# A minibinder against a Blautia sigma factor

A phenylalanine projected from a helix in the middle of this site, with glutamates on either side and a hydrophobic patch nearby. It belonged to the target, a sigma-70 family RNA polymerase sigma factor from Blautia, or possibly one domain of it. All structures and binding effects described here were computed, and none was measured.

Target sequence: MVILQAESAELHQNIAKLSEHEQFIIKSIYFEGMKQVELAKILGISKVRMSQKVSAILKKMRKMYEMG

Starting minibinder, 92 residues: DKLSEEEKERRFRIILRAAELSAASSSSDPKERAEARAQFEKYRKTLLSVAKKLSESDKEEIVKVFEEAQKNGKLTPKQQAIVDKAIEKAEA

Co-folded model of the target and the binder:
Amino acid sequence: MVILQAESAELHQNIAKLSEHEQFIIKSIYFEGMKQVELAKILGISKVRMSQKVSAILKKMRKMYEMG
Amino acid sequence: DKLSEEEKERRFRIILRAAELSAASSSSDPKERAEARAQFEKYRKTLLSVAKKLSESDKEEIVKVFEEAQKNGKLTPKQQAIVDKAIEKAEA
């Protein structure tokens, strides 16, 4: 969650480096406030699969922040 | 339990975006993907522009249509007719 607490300019730059689907997932949950279980239902995947996708995205973003 | 007005509006927007993105990867043919995505994008923009004029029952029906459509990345002619009718009512 630390990555999402960063200043918006750097956060938007790192989000823009994600795939379009990854951006949709992260924006839906953290900017729009959608619950992971609800987004999982919309996307037709399990709650566990959604949690795994979110964790992978956040890990990717953490590496971007640490390298940038 | 019952969603707040803000939660309903958020869900409406997100379902329309999800369907659009599903259309962007729905076919091995790039022309088909582009056409399907353009159709969903046009519907999303139109529906959001008239959202305040849509009845709750029309919004619920549209949500169901797009939830189903995003699984296939396409709108059927019957689904399009449902959405077109709701838009026509809202614009009248």

The binder's first helix laid I14, R17, A18 and L21 against that phenylalanine, F24. Binder R13 and R37 formed salt bridges with target E32 and E20, respectively, and the third helix reached target I42. A script chose the mutations, applying each step to the current lead, the best design up to that point.

## The helix face over target F24

Step 1 combined I14M, L21Q and S25H in the first helix. I14 had nestled among target F24, S28, E32 and M34, L21 had rested on target E20 and F24, and S25 had no regular partner. Together they were predicted to diminish binding sharply. The variant could not be placed reliably on the target, perhaps because a flexible methionine and a polar glutamine covered F24 less well.

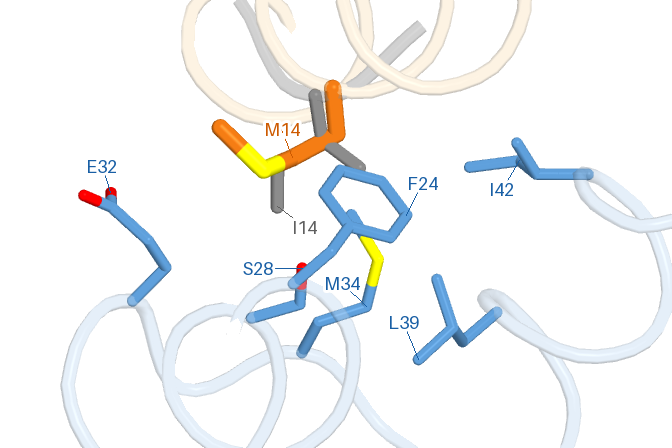
I14M beside target F24, S28, E32 and M34, with the old side chain gray, the new one orange and target residues blue. In every panel, a dashed line is a polar contact in that particular model; the discussion ignores those that don't recur across predictions.

In step 2, R11Y replaced an arginine that grazed target M34 and I42, while L21V shortened the leucine on target E20 and F24. Predicted binding diminished greatly, and no clear docking emerged. Valine may have fallen short of F24, although the tyrosine could also have been responsible.

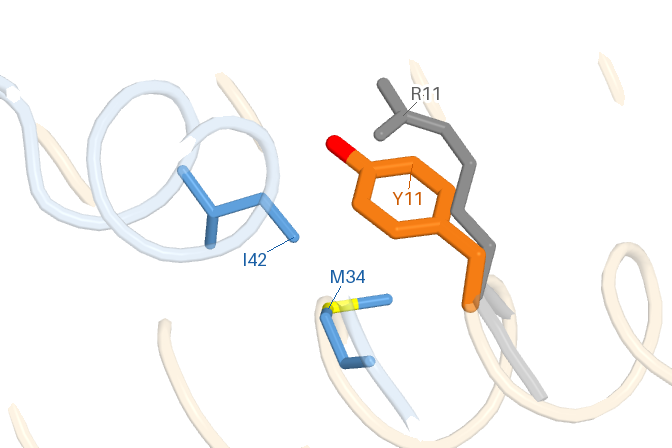
R11Y, superimposed on the earlier design's pose, near target M34 and I42.

Step 3 paired A18L, at the alanine against target F24, with R37M, at the second-helix arginine bridging to target E20. The pair was predicted to diminish binding severely, and the binder's position became uncertain. Methionine could not form a salt bridge, and leucine may have crowded the ring.

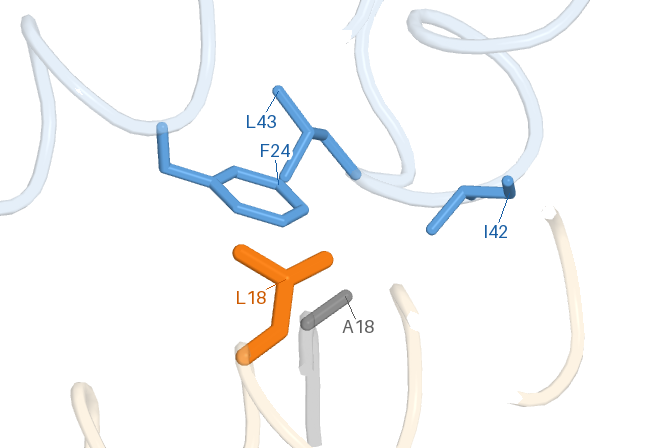
A18L with target F24, I42 and L43.

Step 4 made A18V alone, enlarging the methyl group that touched target F24. Modelled binding diminished steeply, leaving no dependable arrangement of the two chains. Here the loss belonged to a single mutation. The helix probably lay too close to the target to admit a branched side chain, and valine also favors helices less than alanine does.

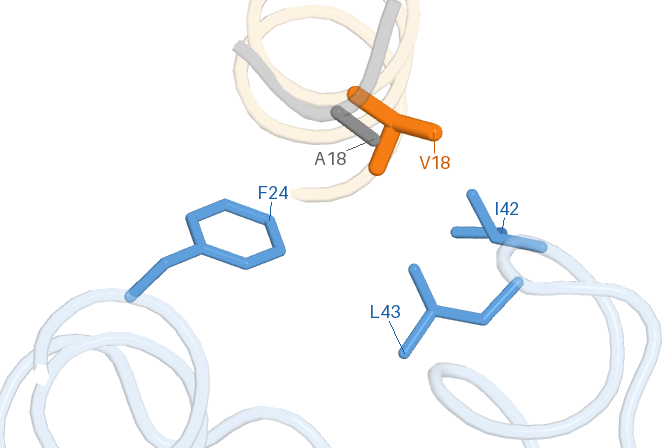
A18V facing target F24, I42 and L43.

A18I and L21Y came together in step 5, replacing residues that both touched target F24, with L21 also reaching target E20. The changes were predicted to diminish binding by a wide margin. No trustworthy complex resulted, and crowding at binder position 18 was again plausible, though the tyrosine's share was unknown.

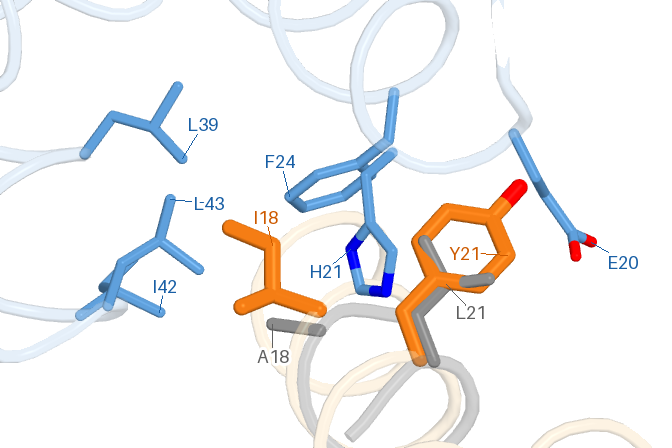
L21Y and A18I, overlaid on the earlier design's pose, with target E20, H21, F24 and I42.

## The flanks at target I42 and E32

Step 6 introduced Q70F in the third helix, where the glutamine had hydrogen-bonded to the backbone of target I42. This was predicted to diminish binding, and the new contacts could not be assigned. A rigid aromatic ring may have been too bulky for this edge of the site.

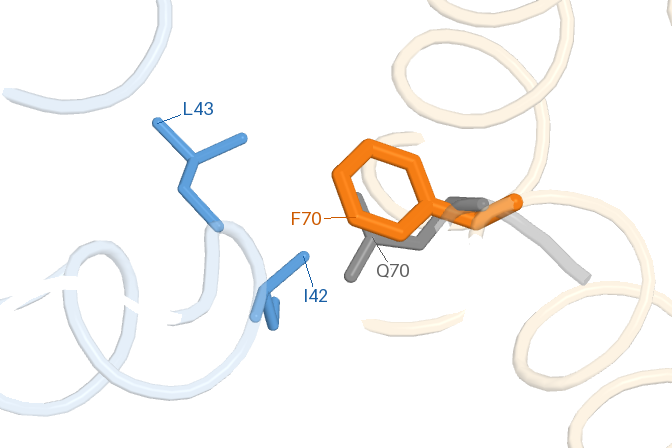
Q70F next to target I42 and L43.

Step 7 brought R11E, A18V and Q70A. R11 had brushed target M34 and I42, A18 had met target F24, and Q70 had bonded to the target backbone at I42. Computed binding diminished markedly, with no settled placement. Since A18V had done comparable harm alone, little could be inferred about its companions.

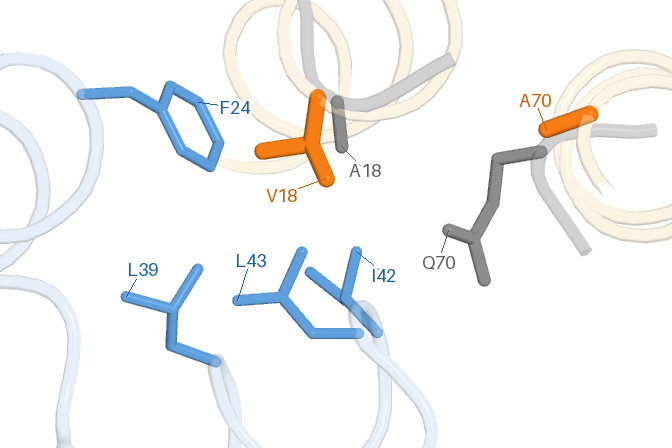
A18V and Q70A, set on the earlier design's pose, with target F24, L39, I42 and L43.

Step 8 made R10P, I14T and L21F. R10 had lain along target E32 and hydrogen-bonded to its backbone, I14 had sat between target F24 and M34, and L21 had covered target E20 and F24. The combination was predicted to diminish binding, so the starting design remained the current lead. The docking was unresolved; proline may have disturbed the helix, and threonine offered less hydrophobic surface.

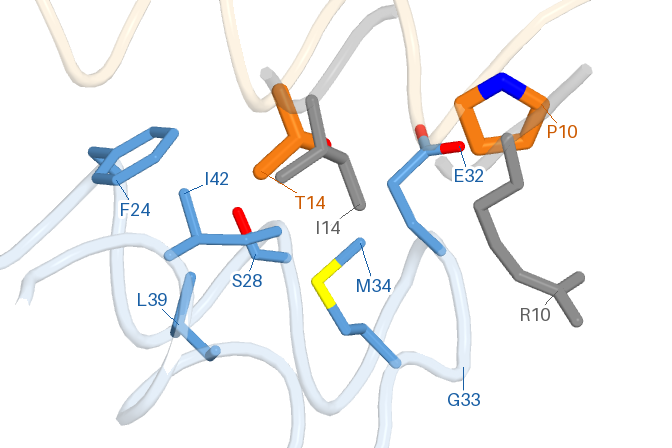
I14T and R10P among target F24, S28, E32, G33 and M34.

In step 9, the third helix received V63F, Q70V and K71R. Of the old residues, only Q70 had consistently engaged the target, through the backbone of I42. These mutations were predicted to boost binding, and all three passed into the current lead. V70 now leaned on target L43, R71 hydrogen-bonded to the backbone of target K41, and F63 had no lasting contact. Compact hydrophobic packing and a new backbone bond probably outweighed the lost glutamine bond, though no mutation was isolated.

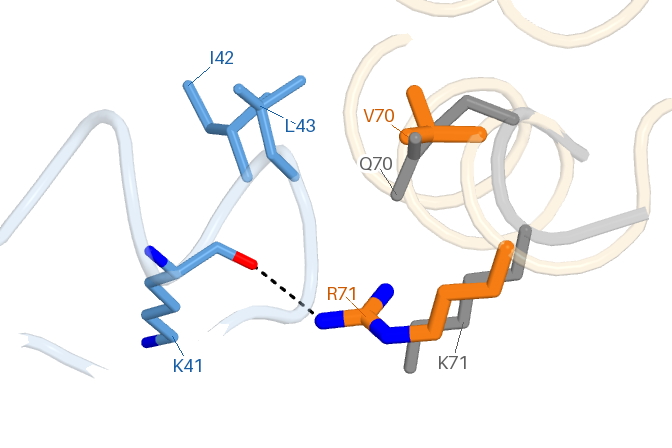
Q70V and K71R alongside target K41, I42 and L43.

Step 10 applied R10L and R37N. In the current lead, R10 had bonded to the backbone of target E32 and stretched across E32, G33 and M34, while R37 had paired with target E20. Predicted binding diminished heavily, and the binder found no convincing position. Removing arginines from both acidic flanks likely spoiled the charge complementarity.

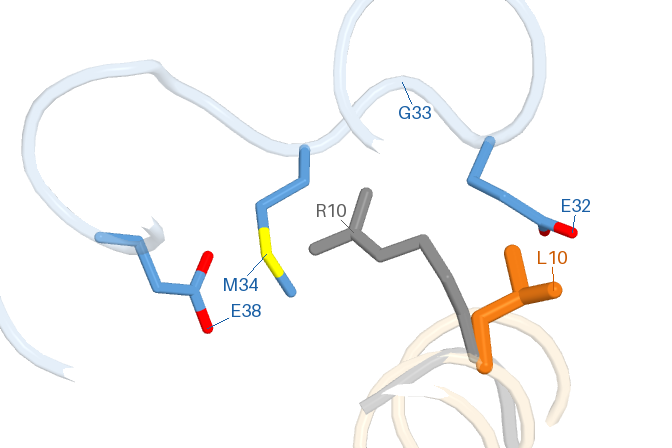
R10L, superimposed on the earlier design's pose, near target E32, G33, M34 and E38.

Step 11 combined R10L, I14T and V70F, whose predecessors had touched the target's E32 to M34 segment, the hollow beside its F24, and its L43, respectively. The set was predicted to diminish binding drastically, and it gave no reliable interface. Each new residue had appeared in an earlier losing variant, so lost packing, a lost hydrogen bond and excess bulk could all have contributed.

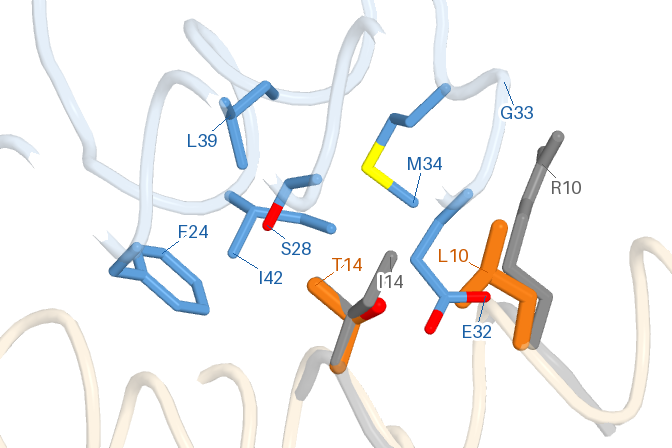
I14T and R10L, overlaid on the earlier design's pose, with target F24, S28, E32 and M34.

## Along the target helix bearing E38 and I42

Step 12 introduced R11M and R17Y. In the current lead, R11 had formed a salt bridge with target E38, and R17 had lain against target F24. Binding was predicted to diminish substantially. The geometry was too uncertain to read, but the binder had lost positive charge near an acidic surface, and tyrosine may have fitted F24 less well than a pliable arginine.

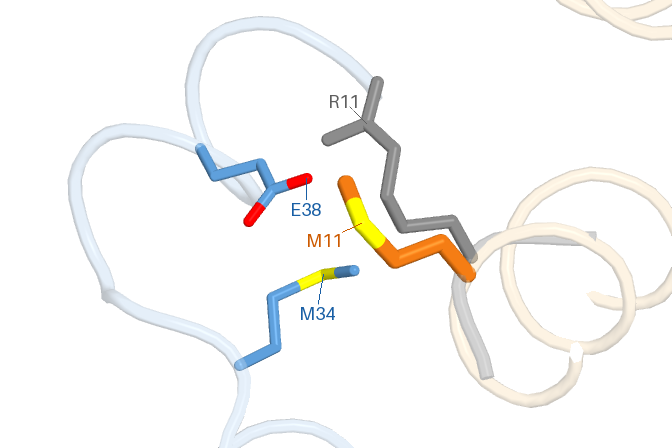
R11M, placed on the earlier design's pose, beside target M34 and E38.

Step 13 made I15A, trimming a first-helix isoleucine that had pressed on target I42. This single mutation was predicted to boost binding greatly and joined the current lead. A15 only skimmed I42, but binder F63 now settled against it. Meanwhile, binder R11 lost its salt bridge to target E38, and R71 lost its bond to target K41. The smaller side chain probably let I42 meet the phenylalanine, a fit apparently worth more than those polar contacts.

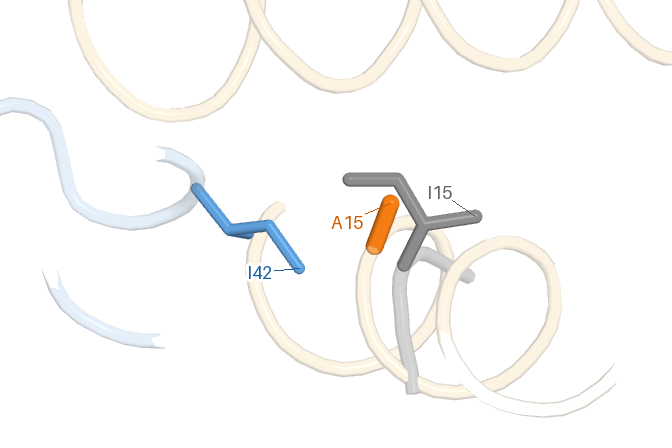
I15A opposite target I42.

## The charged rim and the helix beside it

Step 14 paired R37K with R71E. R37 had bridged to target E20, and R71 had by then come to rest on target G44. The two were predicted to diminish binding strongly. K37 kept the salt bridge, whereas E71 made no persistent contact. That cast suspicion on the glutamate, a poor partner for backbone carbonyls at a helix end, although a cost from lysine could not be excluded.

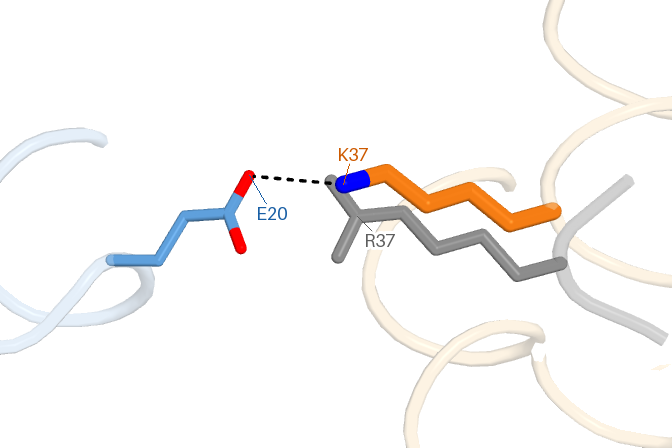
R37K with target E20.

Step 15 made R10H, R11Y and L21R. R10 had spanned target E32 to M34, R11 had lightly met target M34 and I42, and L21 had sat on target E20 and F24. Modelled binding diminished sharply, with no well-defined complex. Histidine may have lacked the reach for the E32 backbone, and arginine may have replaced leucine's packing poorly despite the nearby acid.

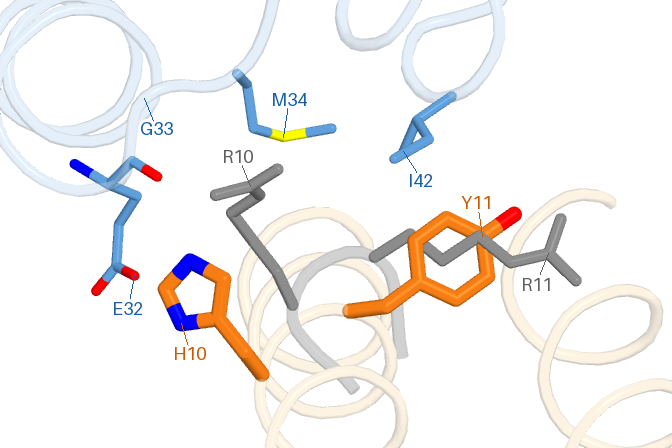
R11Y and R10H, set on the earlier design's pose, near target E32, G33, M34 and I42.

In step 16, F12L and A24I changed first-helix residues that had no sustained contact with the target. They were predicted to boost binding, and both were carried into the current lead. Neither new side chain engaged the target. Elsewhere, binder R71 left target G44 and hydrogen-bonded to the backbones of target K41 and I42, while R10 slipped off target M34. The binder's helices may have shifted, but direct contacts did not explain the gain.

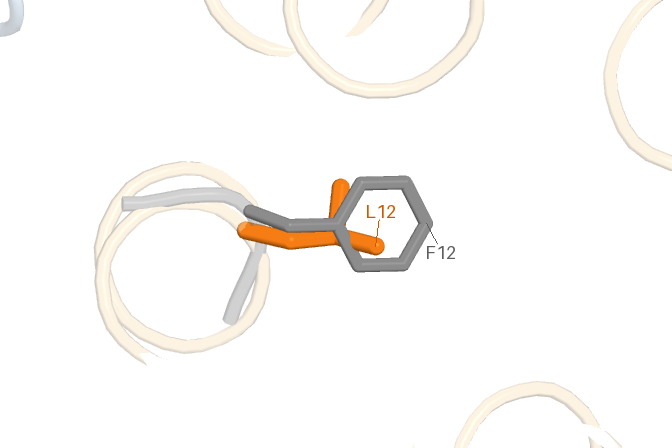
F12L in the binder, with no target residue near enough to be drawn.

## The hydrophobic center and its borders

Step 17 combined R11Q, I14F and V70Q. R11 had glanced off target M34, E38 and I42, I14 had filled the hollow lined by target F24, S28, E32 and M34, and V70 had touched target L43. Predicted binding diminished severely, and no credible docking remained. Phenylalanine may have overfilled the hollow, while the return to glutamine probably gave up the L43 packing.

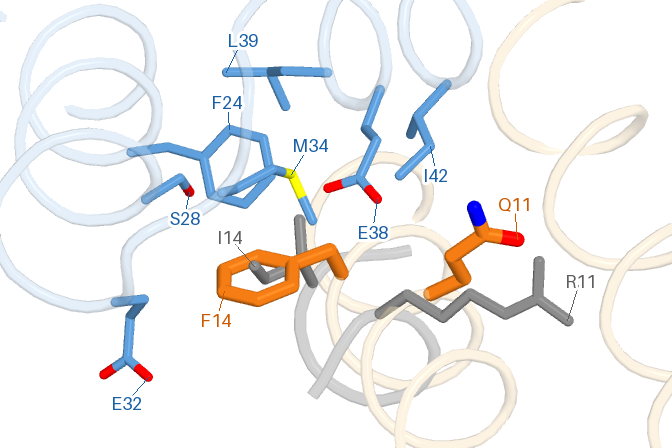
I14F and R11Q amid target F24, S28, E32, M34, E38 and I42.

Step 18 brought R13L, L21I and R71M. R13 had paired with target E32, L21 had contacted target E20 and F24, and R71 had bonded to the target backbone at K41 and I42. The variant was predicted to diminish binding greatly, and its orientation was indeterminate. Leucine and methionine could not reproduce the arginines' polar bonds, which may have mattered alongside the altered branching at position 21.

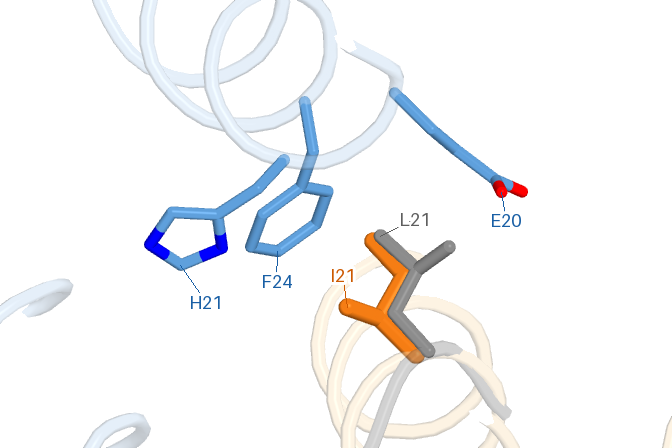
L21I beside target E20, H21 and F24.

## The whole interface

The best design overall came from step 16 and carried F12L, I15A, A24I, V63F, Q70V and K71R. Together these were predicted to boost binding greatly over the start, and the interface was modelled with confidence.

Final sequence: DKLSEEEKERRLRIALRAAELSAISSSSDPKERAEARAQFEKYRKTLLSVAKKLSESDKEEIFKVFEEAVRNGKLTPKQQAIVDKAIEKAEA

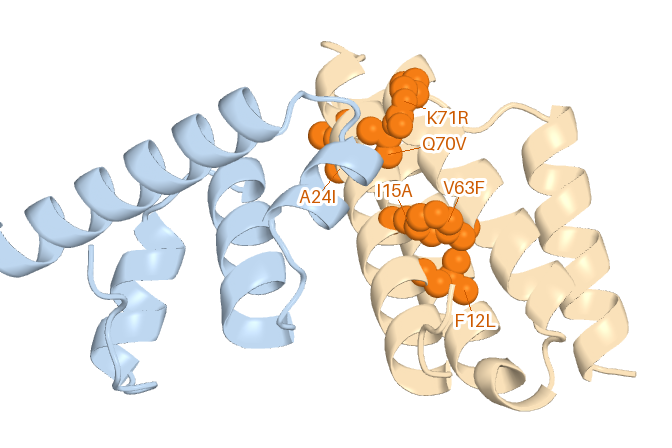
The final complex, with the target pale blue, the binder pale orange and side chains that differ from the start as orange spheres.

The predictions favored a close-fitting cover for target F24, made of binder I14, A18, L21 and R17. Around it they favored arginines: R10 and R13 at target E32, R17 and R37 at target E20, and R71 at the backbone of target K41 and I42. Target I42 and L43 were best served by hydrophobic F63 and compact V70 on the binder, with a small alanine at position 15.

The clearest things to avoid, each supported by a single mutation, were valine at binder position 18, phenylalanine at 70 and, with F63 present, isoleucine at 15. The predictions also disfavored replacing I14 or L21 or removing the interface arginines, although those changes were only ever tried in combinations.